# Side-chain swaps in a nanobody designed against a Brachyspira DUF4325 protein

Target, a DUF4325 domain-containing protein from Brachyspira (possibly one domain of it): MKLVKKYIVLYKDFSPSPFGRYRTDSDVSGEVFREDCLIPSLNKYDKITINLDKLDGIGPSFWDEAFAGLIIHKNYTLDEINKKIQFECSDDKFLIKYIKSFMEKASNLVKK

Starting nanobody (VHH): EVQLVESGGGLVQAGGSLRLSCVASGITISTTIMAWYRQPPGNERDWVATIGRTTKNYADSVKGRFTVSRDNAKNTLYLQMNSLEPEDTATYYCWDLKQDIWGQGTLVTVSS

Backbone model:
């Protein structure tokens, strides 16, 4: 059964301080978020919104593995991700662009 | 089938303590991120606490008074609530990140 929408608050529903790339780095790493939150949500819901408020200083490895990892490791296309995942961030307007840059780079790599 | 069943709610005087339990079946809680939420009468669900394998995080309103923990052998999540206040009155729910499922809730009433 596929539900219509899900709302995820990263700060509350996952961690106020996500870090690291792989499960062996931490239990709040990019791989953990991708495999244990993003993939199950994408399988269960037509669209998910991810609120990024109150996050500060989260490293590139987390974002890259969580979101670009959908393209690199899980065969999503950037177009599919853009249709299914919406970001919200009221306290850092550049964060969404920053995250999307990892996905764009991954998309260009797999097209080759 | 994955199920979460809360228990341990009841009537308690302000300043008192309660320990809530959430028994999980169909999942192994030691490898997932879980949370407690609460819904005060007539209000929306509010986040209380989140627990991962090595991390614990709390809402500001309960920090220092509430402790989340788990017993992996019993596959049970706990919320120890101390120094209870009337504002803590709510139905308390446990939630599993990976399956995105909720328990049925257990009512806590804190009288002044």
């Amino acid at each position: 059964m596929k539900l219509v929408k899900k709302y995820i608050v990263l700060y509350k529903d996952f961690s106020p301080s996500p870090f690291g790339r792989y499960r062996t780095d931490s239990d709040v790493s990019g791989e953990v978020f991708r495999e244990d939150c993003l993939i199950p949500s994408l399988n269960k819901y037509d669209k998910i919104t991810i609120n990024l408020d109150k996050l500060d200083g989260i490293g590139p490895s987390f974002w890259d593995e969580a979101f670009a990892g959908l393209i690199i490791h899980k065969n999503y296309t950037l177009d599919e991700i853009n249709k299914k995942i919406q970001f919200e961030c009221s306290d850092d307007k550049f964060l969404i662009k920053y995250i999307k840059s990892f996905m764009e780079k991954a998309s260009n790599l797999v097209k080759k | 089938e994955v199920q979460l069943v809360e228990s341990g709610g009841g009537l308690v005087q302000a300043g008192g303590s309660l320990r809530l339990s959430c028994v999980a079946s169909g999942i192994t809680i030691s490898t997932t991120i879980m949370a407690w939420y609460r819904q005060p009468p007539g209000n929306e669900r509010d986040w209380v606490a989140t627990i991962g394998r090595t991390t614990k995080n709390y809402a500001d309103s309960v920090k220092g008074r509430f402790t989340v923990s788990r017993d992996n052998a019993k596959n049970t999540l706990y919320l120890q609530m101390n120094s209870l206040e009337p504002e803590d009155t709510a139905t308390y729910y446990c939630w599993d990140l990976k399956q995105d499922i909720w328990g049925q809730g257990t009512l806590v009433t804190v009288s002044s």

The site combined helical target residues (K12, D13, F14, D36, C37, K44) with K6 on a strand and P16, D27 and Y45 in loops. At the start, the nanobody's CDR1 lay against F14, CDR2 reached K12, P16 and D27, and CDR3 ran from D13 across to K6 and Y45. Framework residues Y37 and W47 met target D13 and K12, respectively.

All structures and changes in binding here came from computational prediction, and none was observed experimentally. Residues are numbered sequentially along each chain, without an antibody numbering scheme. Each variant was built on and compared with the current lead, initially the starting nanobody.

## Variant 1: N57→A

Swapping N57→A in CDR2 gave a large increase in predicted affinity. Both side chains rested against target P16, and with alanine in place, binder W47 gained a hydrogen bond to the backbone of target K12. A small nonpolar group may suit the proline ring better than a polar amide and let the nearby framework settle closer. This variant became the current lead.

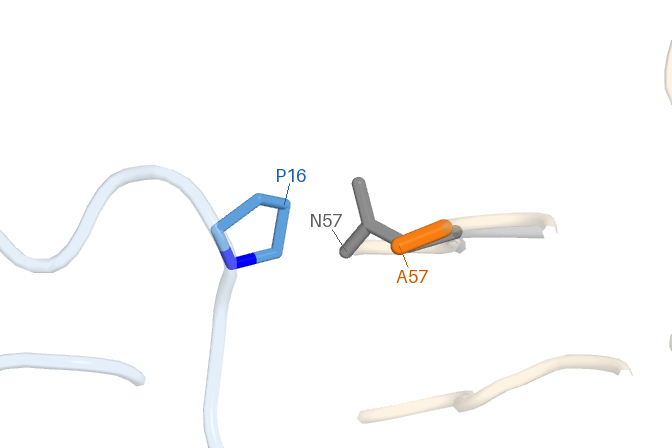
N57→A beside target P16, with the old side chain in gray, the new one in orange and the target's residues in blue. These views use one predicted model apiece and draw its polar contacts as dashes; only those that persist from model to model count as bonds in the text.

## Variant 2: G52→V

G52→V, also in CDR2, was predicted to be advantageous. Glycine had only grazed target D27, whereas valine packed against target F14 and V28, probably filling a hydrophobic gap.

Binder R53 traded its backbone hydrogen bond to target D27 for a salt bridge, and binder T55 gained hydrogen bonds to the same aspartate. The gain came despite the loss of salt bridges from binder K98 to target D36 and from binder D100 to target K6. V52 joined A57 in the current lead.

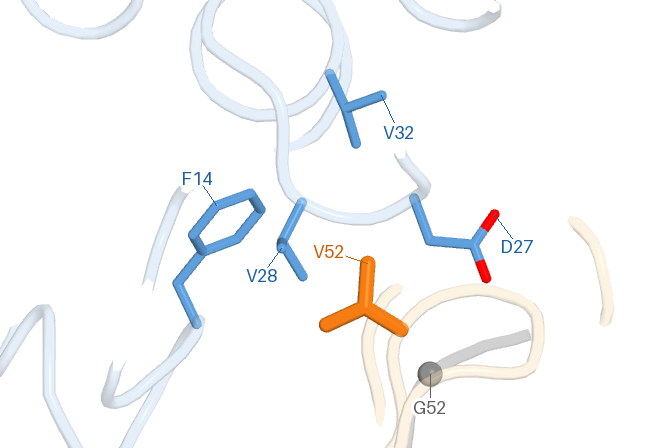
G52→V with target F14, D27, V28 and V32.

## Variant 3: D100→E

The CDR3 swap D100→E produced a much poorer predicted binder. Aspartate had packed against target K6 and Y45 and hydrogen-bonded to Y45. The glutamate variant could not be placed on the target with confidence, so its contacts were unknown. Since the charge was unchanged, the extra methylene may have carried the carboxylate out of position. D100 was kept.

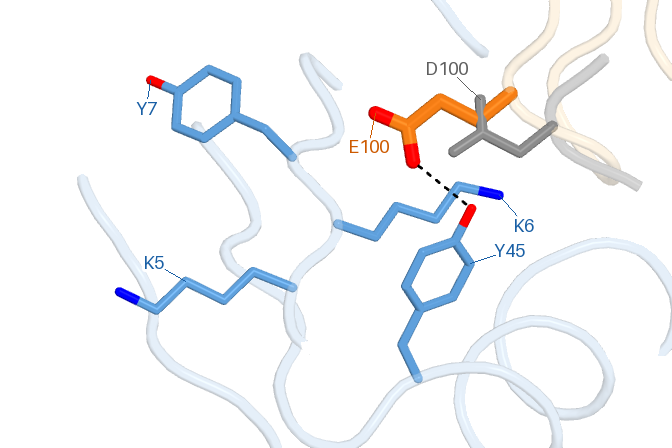
D100→E with target K5, K6, Y7 and Y45.

## Variant 4: L97→R

With L97→R in CDR3, predicted affinity fell sharply. Leucine had lain against target D13 and C37 while its backbone hydrogen-bonded to target K6. No reliable complex emerged with arginine. Although D13 offered an opposite charge, a long cation may have been hard to accommodate beside C37 and the positive K6. The swap was dropped.

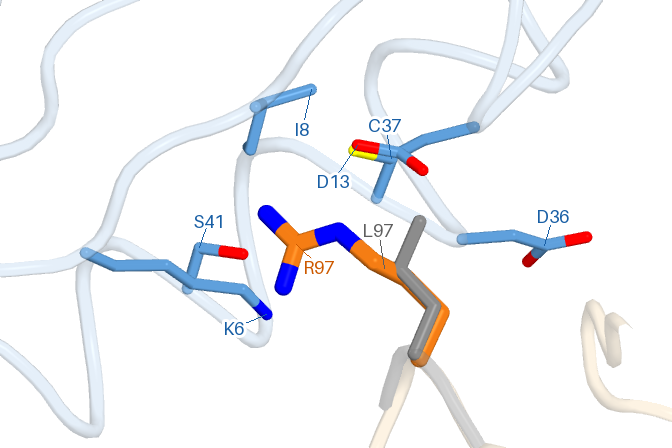
L97→R, overlaid on the earlier design's pose, with target K6, I8, D13, D36, C37 and S41.

## Variant 5: V52→R

V52→R was predicted to be highly damaging. Valine had supplied CDR2 with a compact contact against target F14 and V28, and the arginine variant had no dependable binding arrangement. A large charged group was probably a poor match for that nonpolar spot, even with target D27 nearby. The current lead retained V52.

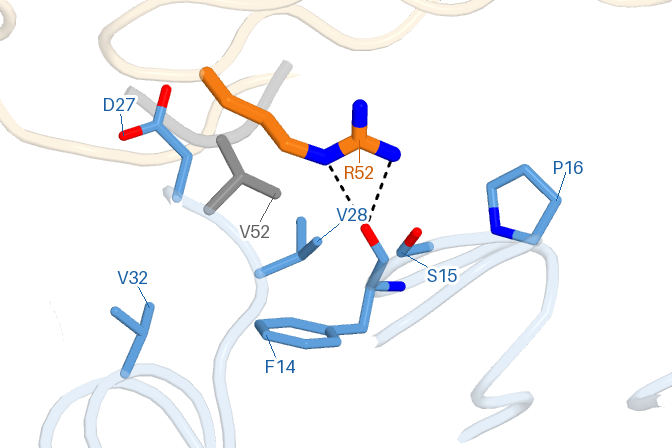
V52→R with target F14, S15, P16, D27, V28 and V32.

## Variant 6: T50→K

A steep decrease in predicted affinity followed T50→K in CDR2. Threonine had hydrogen-bonded to the backbone of target K12, a contact that implies a close approach. The placement of the lysine variant was uncertain, but its longer side chain may have crowded that backbone and brought like charges together. T50 stayed.

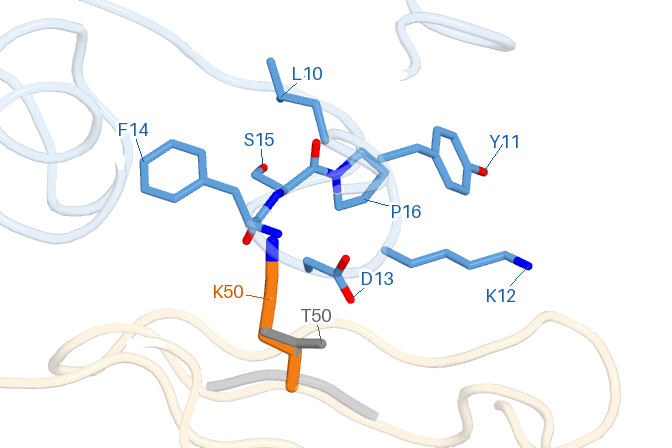
T50→K, superimposed on the earlier design's pose, with target L10 through P16.

## Variant 7: T55→S

T55→S in CDR2 made a poorer predicted binder. Threonine had hydrogen-bonded to target D27 through both backbone and side chain, and packed against D27 and V28. Serine only brushed those residues, and binder L97 also lost its packing on target D13. Because serine retains a hydroxyl, the result suggested that threonine's methyl group helped fill the space and orient the bonding. The current lead was unchanged.

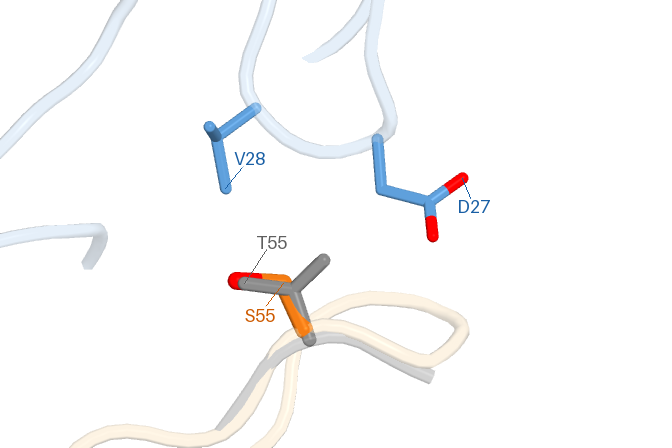
T55→S with target D27 and V28.

## Variant 8: L97→Y

The swap L97→Y was predicted to be strongly damaging. Tyrosine kept the backbone bond to target K6 and the packing on C37, added packing on K6 and I8, and hydrogen-bonded to S41 and the C37 backbone. Binder I33 also reached target C37, and binder D100 regained its salt bridge to target K6.

However, position 97 no longer packed on target D13, and binder W47 lost its bond to the target K12 backbone. Binder K98 and D100 lost their packing on target P40 and K6, respectively. Accommodating the hydroxyl may have shifted the nanobody, though this mix of gains and losses did not clearly explain so large a drop. L97 remained.

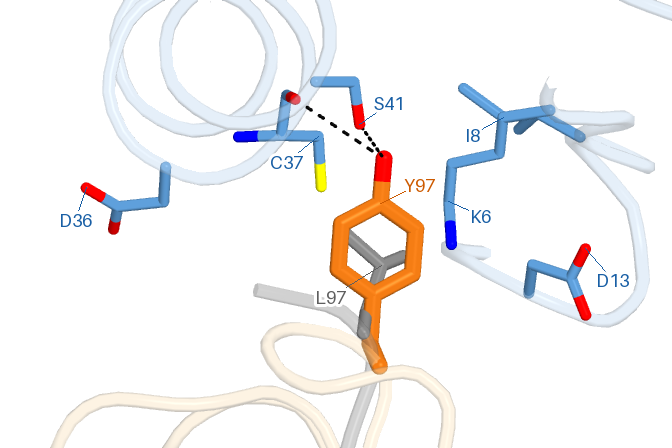
L97→Y with target K6, I8, D13, D36, C37 and S41.

## Variant 9: T55→I

Predicted affinity decreased greatly with T55→I. Threonine's hydrogen bonds to target D27 and packing on D27 and V28 gave way to a complex too uncertain to interpret. Isoleucine is branched like threonine, but is larger and lacks the hydroxyl. Together with the serine result, this suggested that the position needed both threonine's shape and its polar group. T55 was retained.

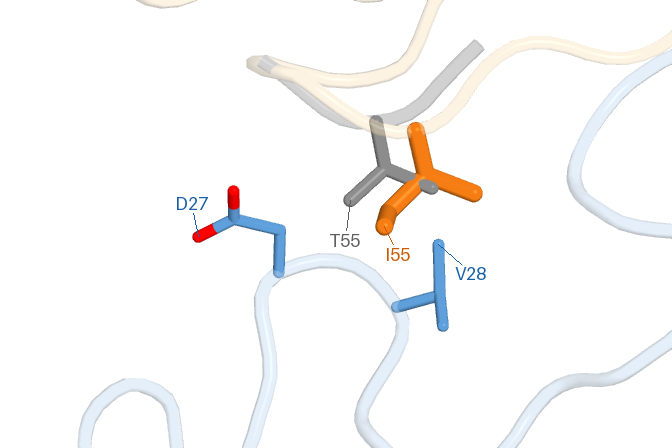
T55→I with target D27 and V28.

## Variant 10: R53→G and L97→F

Together, R53→G in CDR2 and L97→F in CDR3 were predicted to be tolerated, leaving binding about the same. Arginine had packed and formed a salt bridge with target D27, but had also sat near the like charge of target R23. Glycine removed both the attraction and the possible repulsion, and scarcely reached D27.

Phenylalanine kept leucine's contacts and added packing on target K6 and I8. Binder W47 gained contact with target Y11, while binder D100 stopped packing on target K6 and Y45. Gains and losses may have cancelled, but the swaps could not be judged separately. Neither was carried forward from this variant.

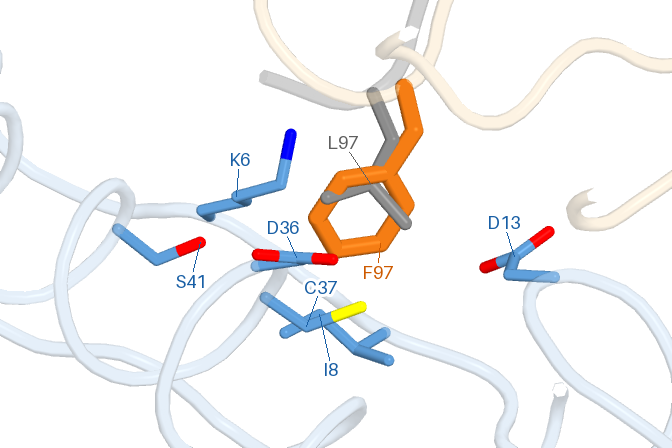
L97→F with target K6, I8, D13, D36, C37 and S41.

## Variant 11: I33→V and L97→F

Combining I33→V in CDR1 with L97→F gave a better predicted binder. The shorter valine kept isoleucine's packing on target F14 but gave up target D36. Phenylalanine again extended leucine's footprint from target D13 and C37 to the side of K6 and I8, keeping the backbone bond, and binder W47 again met target Y11.

The broad nonpolar ring plausibly suited I8 and the hydrocarbon stem of K6, although this comparison alone could not divide the credit. Both swaps entered the current lead.

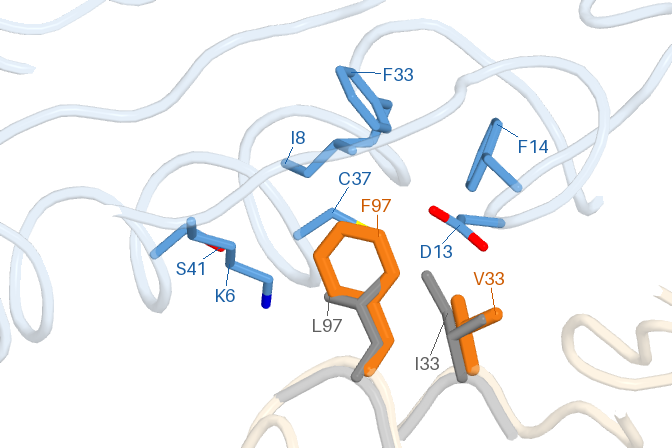
I33→V and L97→F with target K6, I8, D13, F14, F33, C37 and S41.

## Variant 12: Q99→L

Q99→L in CDR3 was predicted to be tolerated, with essentially no change in affinity. Glutamine had hydrogen-bonded to target K44 through backbone and side chain, whereas leucine made only glancing contact. Those bonds apparently added little, perhaps because water competes well for an exposed lysine. The current lead kept Q99.

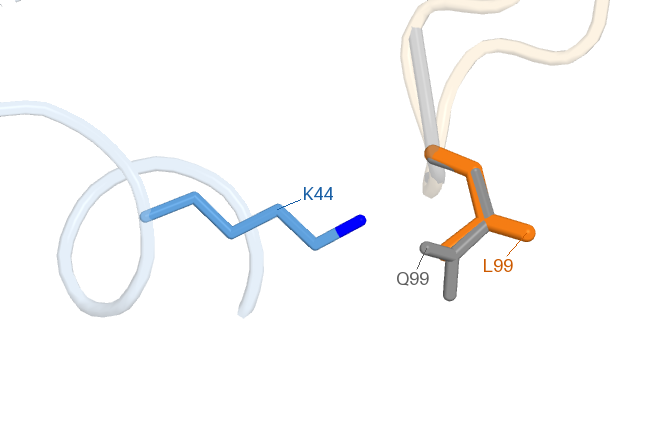
Q99→L with target K44.

## Variant 13: F97→L

Reverting F97→L caused a large decrease in predicted affinity. Leucine preserved the backbone bond to target K6 and the packing on D13 and C37, but lost the ring's packing on K6 and I8. This isolated phenylalanine as important when binder V33 was present, and suggested that V33 alone did not account for the earlier gain. F97 stayed.

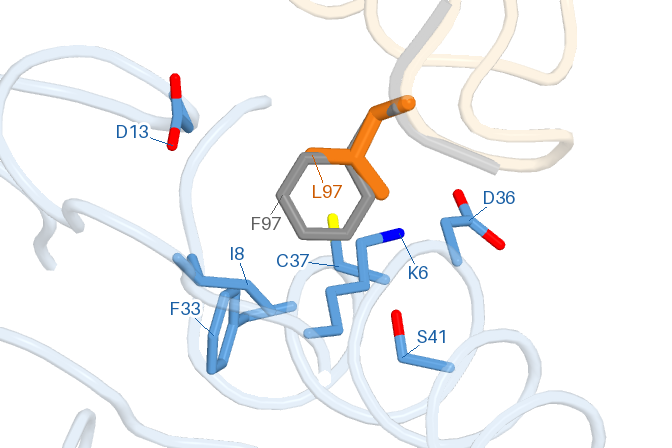
F97→L with target K6, I8, D13, F33, D36, C37 and S41.

## Variant 14: V33→D

The V33→D variant was a far poorer predicted binder. Valine had packed against target F14, and with aspartate no trustworthy placement was found. Isoleucine and valine both offer that ring a nonpolar surface, whereas a carboxylate would probably be costly to bury there, especially near target D13. V33 was kept.

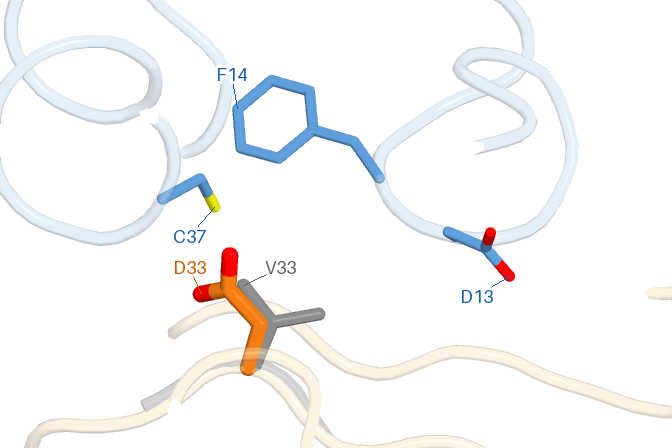
V33→D, laid over the earlier design's pose, with target D13, F14 and C37.

## Variant 15: D100→L

D100→L was predicted to be severely damaging. Aspartate had packed on target K6 and Y45, and the leucine variant gave no credible complex. Leucine could not supply the side-chain hydrogen bond to Y45, and glutamate had fared badly despite its carboxylate. The position therefore seemed to need both short reach and polar character. The current lead was unchanged.

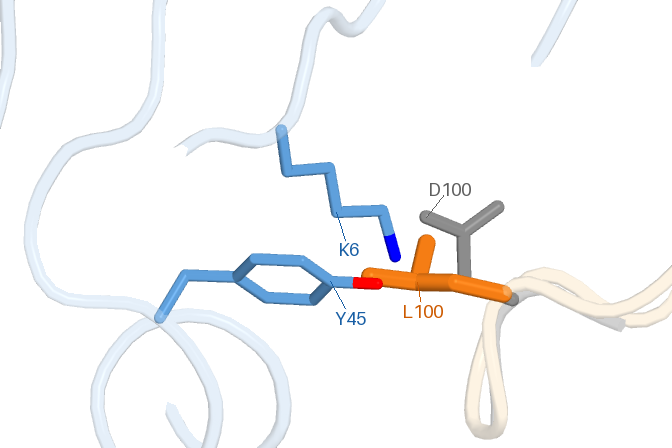
D100→L with target K6 and Y45.

## Variant 16: V52→L and A57→Y

The paired CDR2 swaps V52→L and A57→Y lowered predicted affinity substantially. Valine had fitted against target F14 and V28, and alanine against target P16, but the new variant's position on the target was unresolved. Both replacements were bulkier, so crowding was plausible, though either could have been responsible. Neither was adopted.

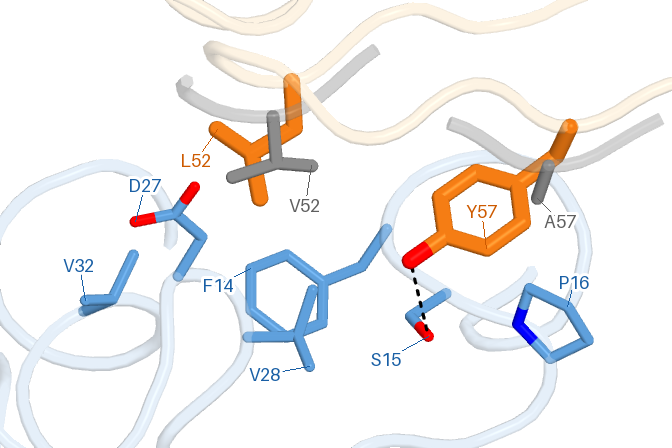
V52→L and A57→Y with target F14, S15, P16, D27, V28 and V32.

## The final design

The best design was variant 11, carrying I33→V, G52→V, N57→A and L97→F. It had a confidently modelled interface and was a much better predicted binder than the starting nanobody.

Final sequence: EVQLVESGGGLVQAGGSLRLSCVASGITISTTVMAWYRQPPGNERDWVATIVRTTKAYADSVKGRFTVSRDNAKNTLYLQMNSLEPEDTATYYCWDFKQDIWGQGTLVTVSS

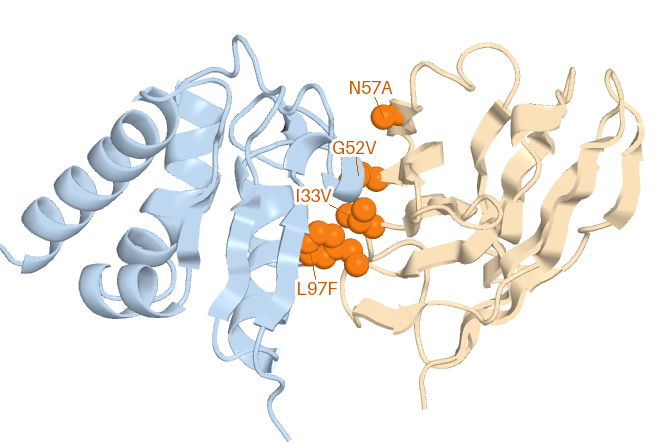
The whole final complex, with the target in pale blue, the binder in pale orange and the side chains that differ from the start as orange spheres.

## What the target wanted

The predictions favored compact nonpolar side chains around target F14, V28 and P16, supplied by binder V33, V52 and A57. At binder position 97 they favored phenylalanine, spanning target K6, I8, D13 and C37. It outperformed leucine alongside V33, while tyrosine was predicted to be damaging despite its added hydrogen bonds.

The favored polar contacts came from short side chains: binder T50 to the target K12 backbone, T55 to target D27, and D100 to target Y45. Even the conservative swaps T55→S and D100→E reduced predicted affinity, whereas position 99 tolerated leucine. Binder Y37, W47, T54 and W95 also contacted the target but were never varied.

The predictions argued against charge at binder positions 33, 52 and 97, lysine at 50, hydrophobic replacements at 55 and 100, and enlarging 52 and 57 together.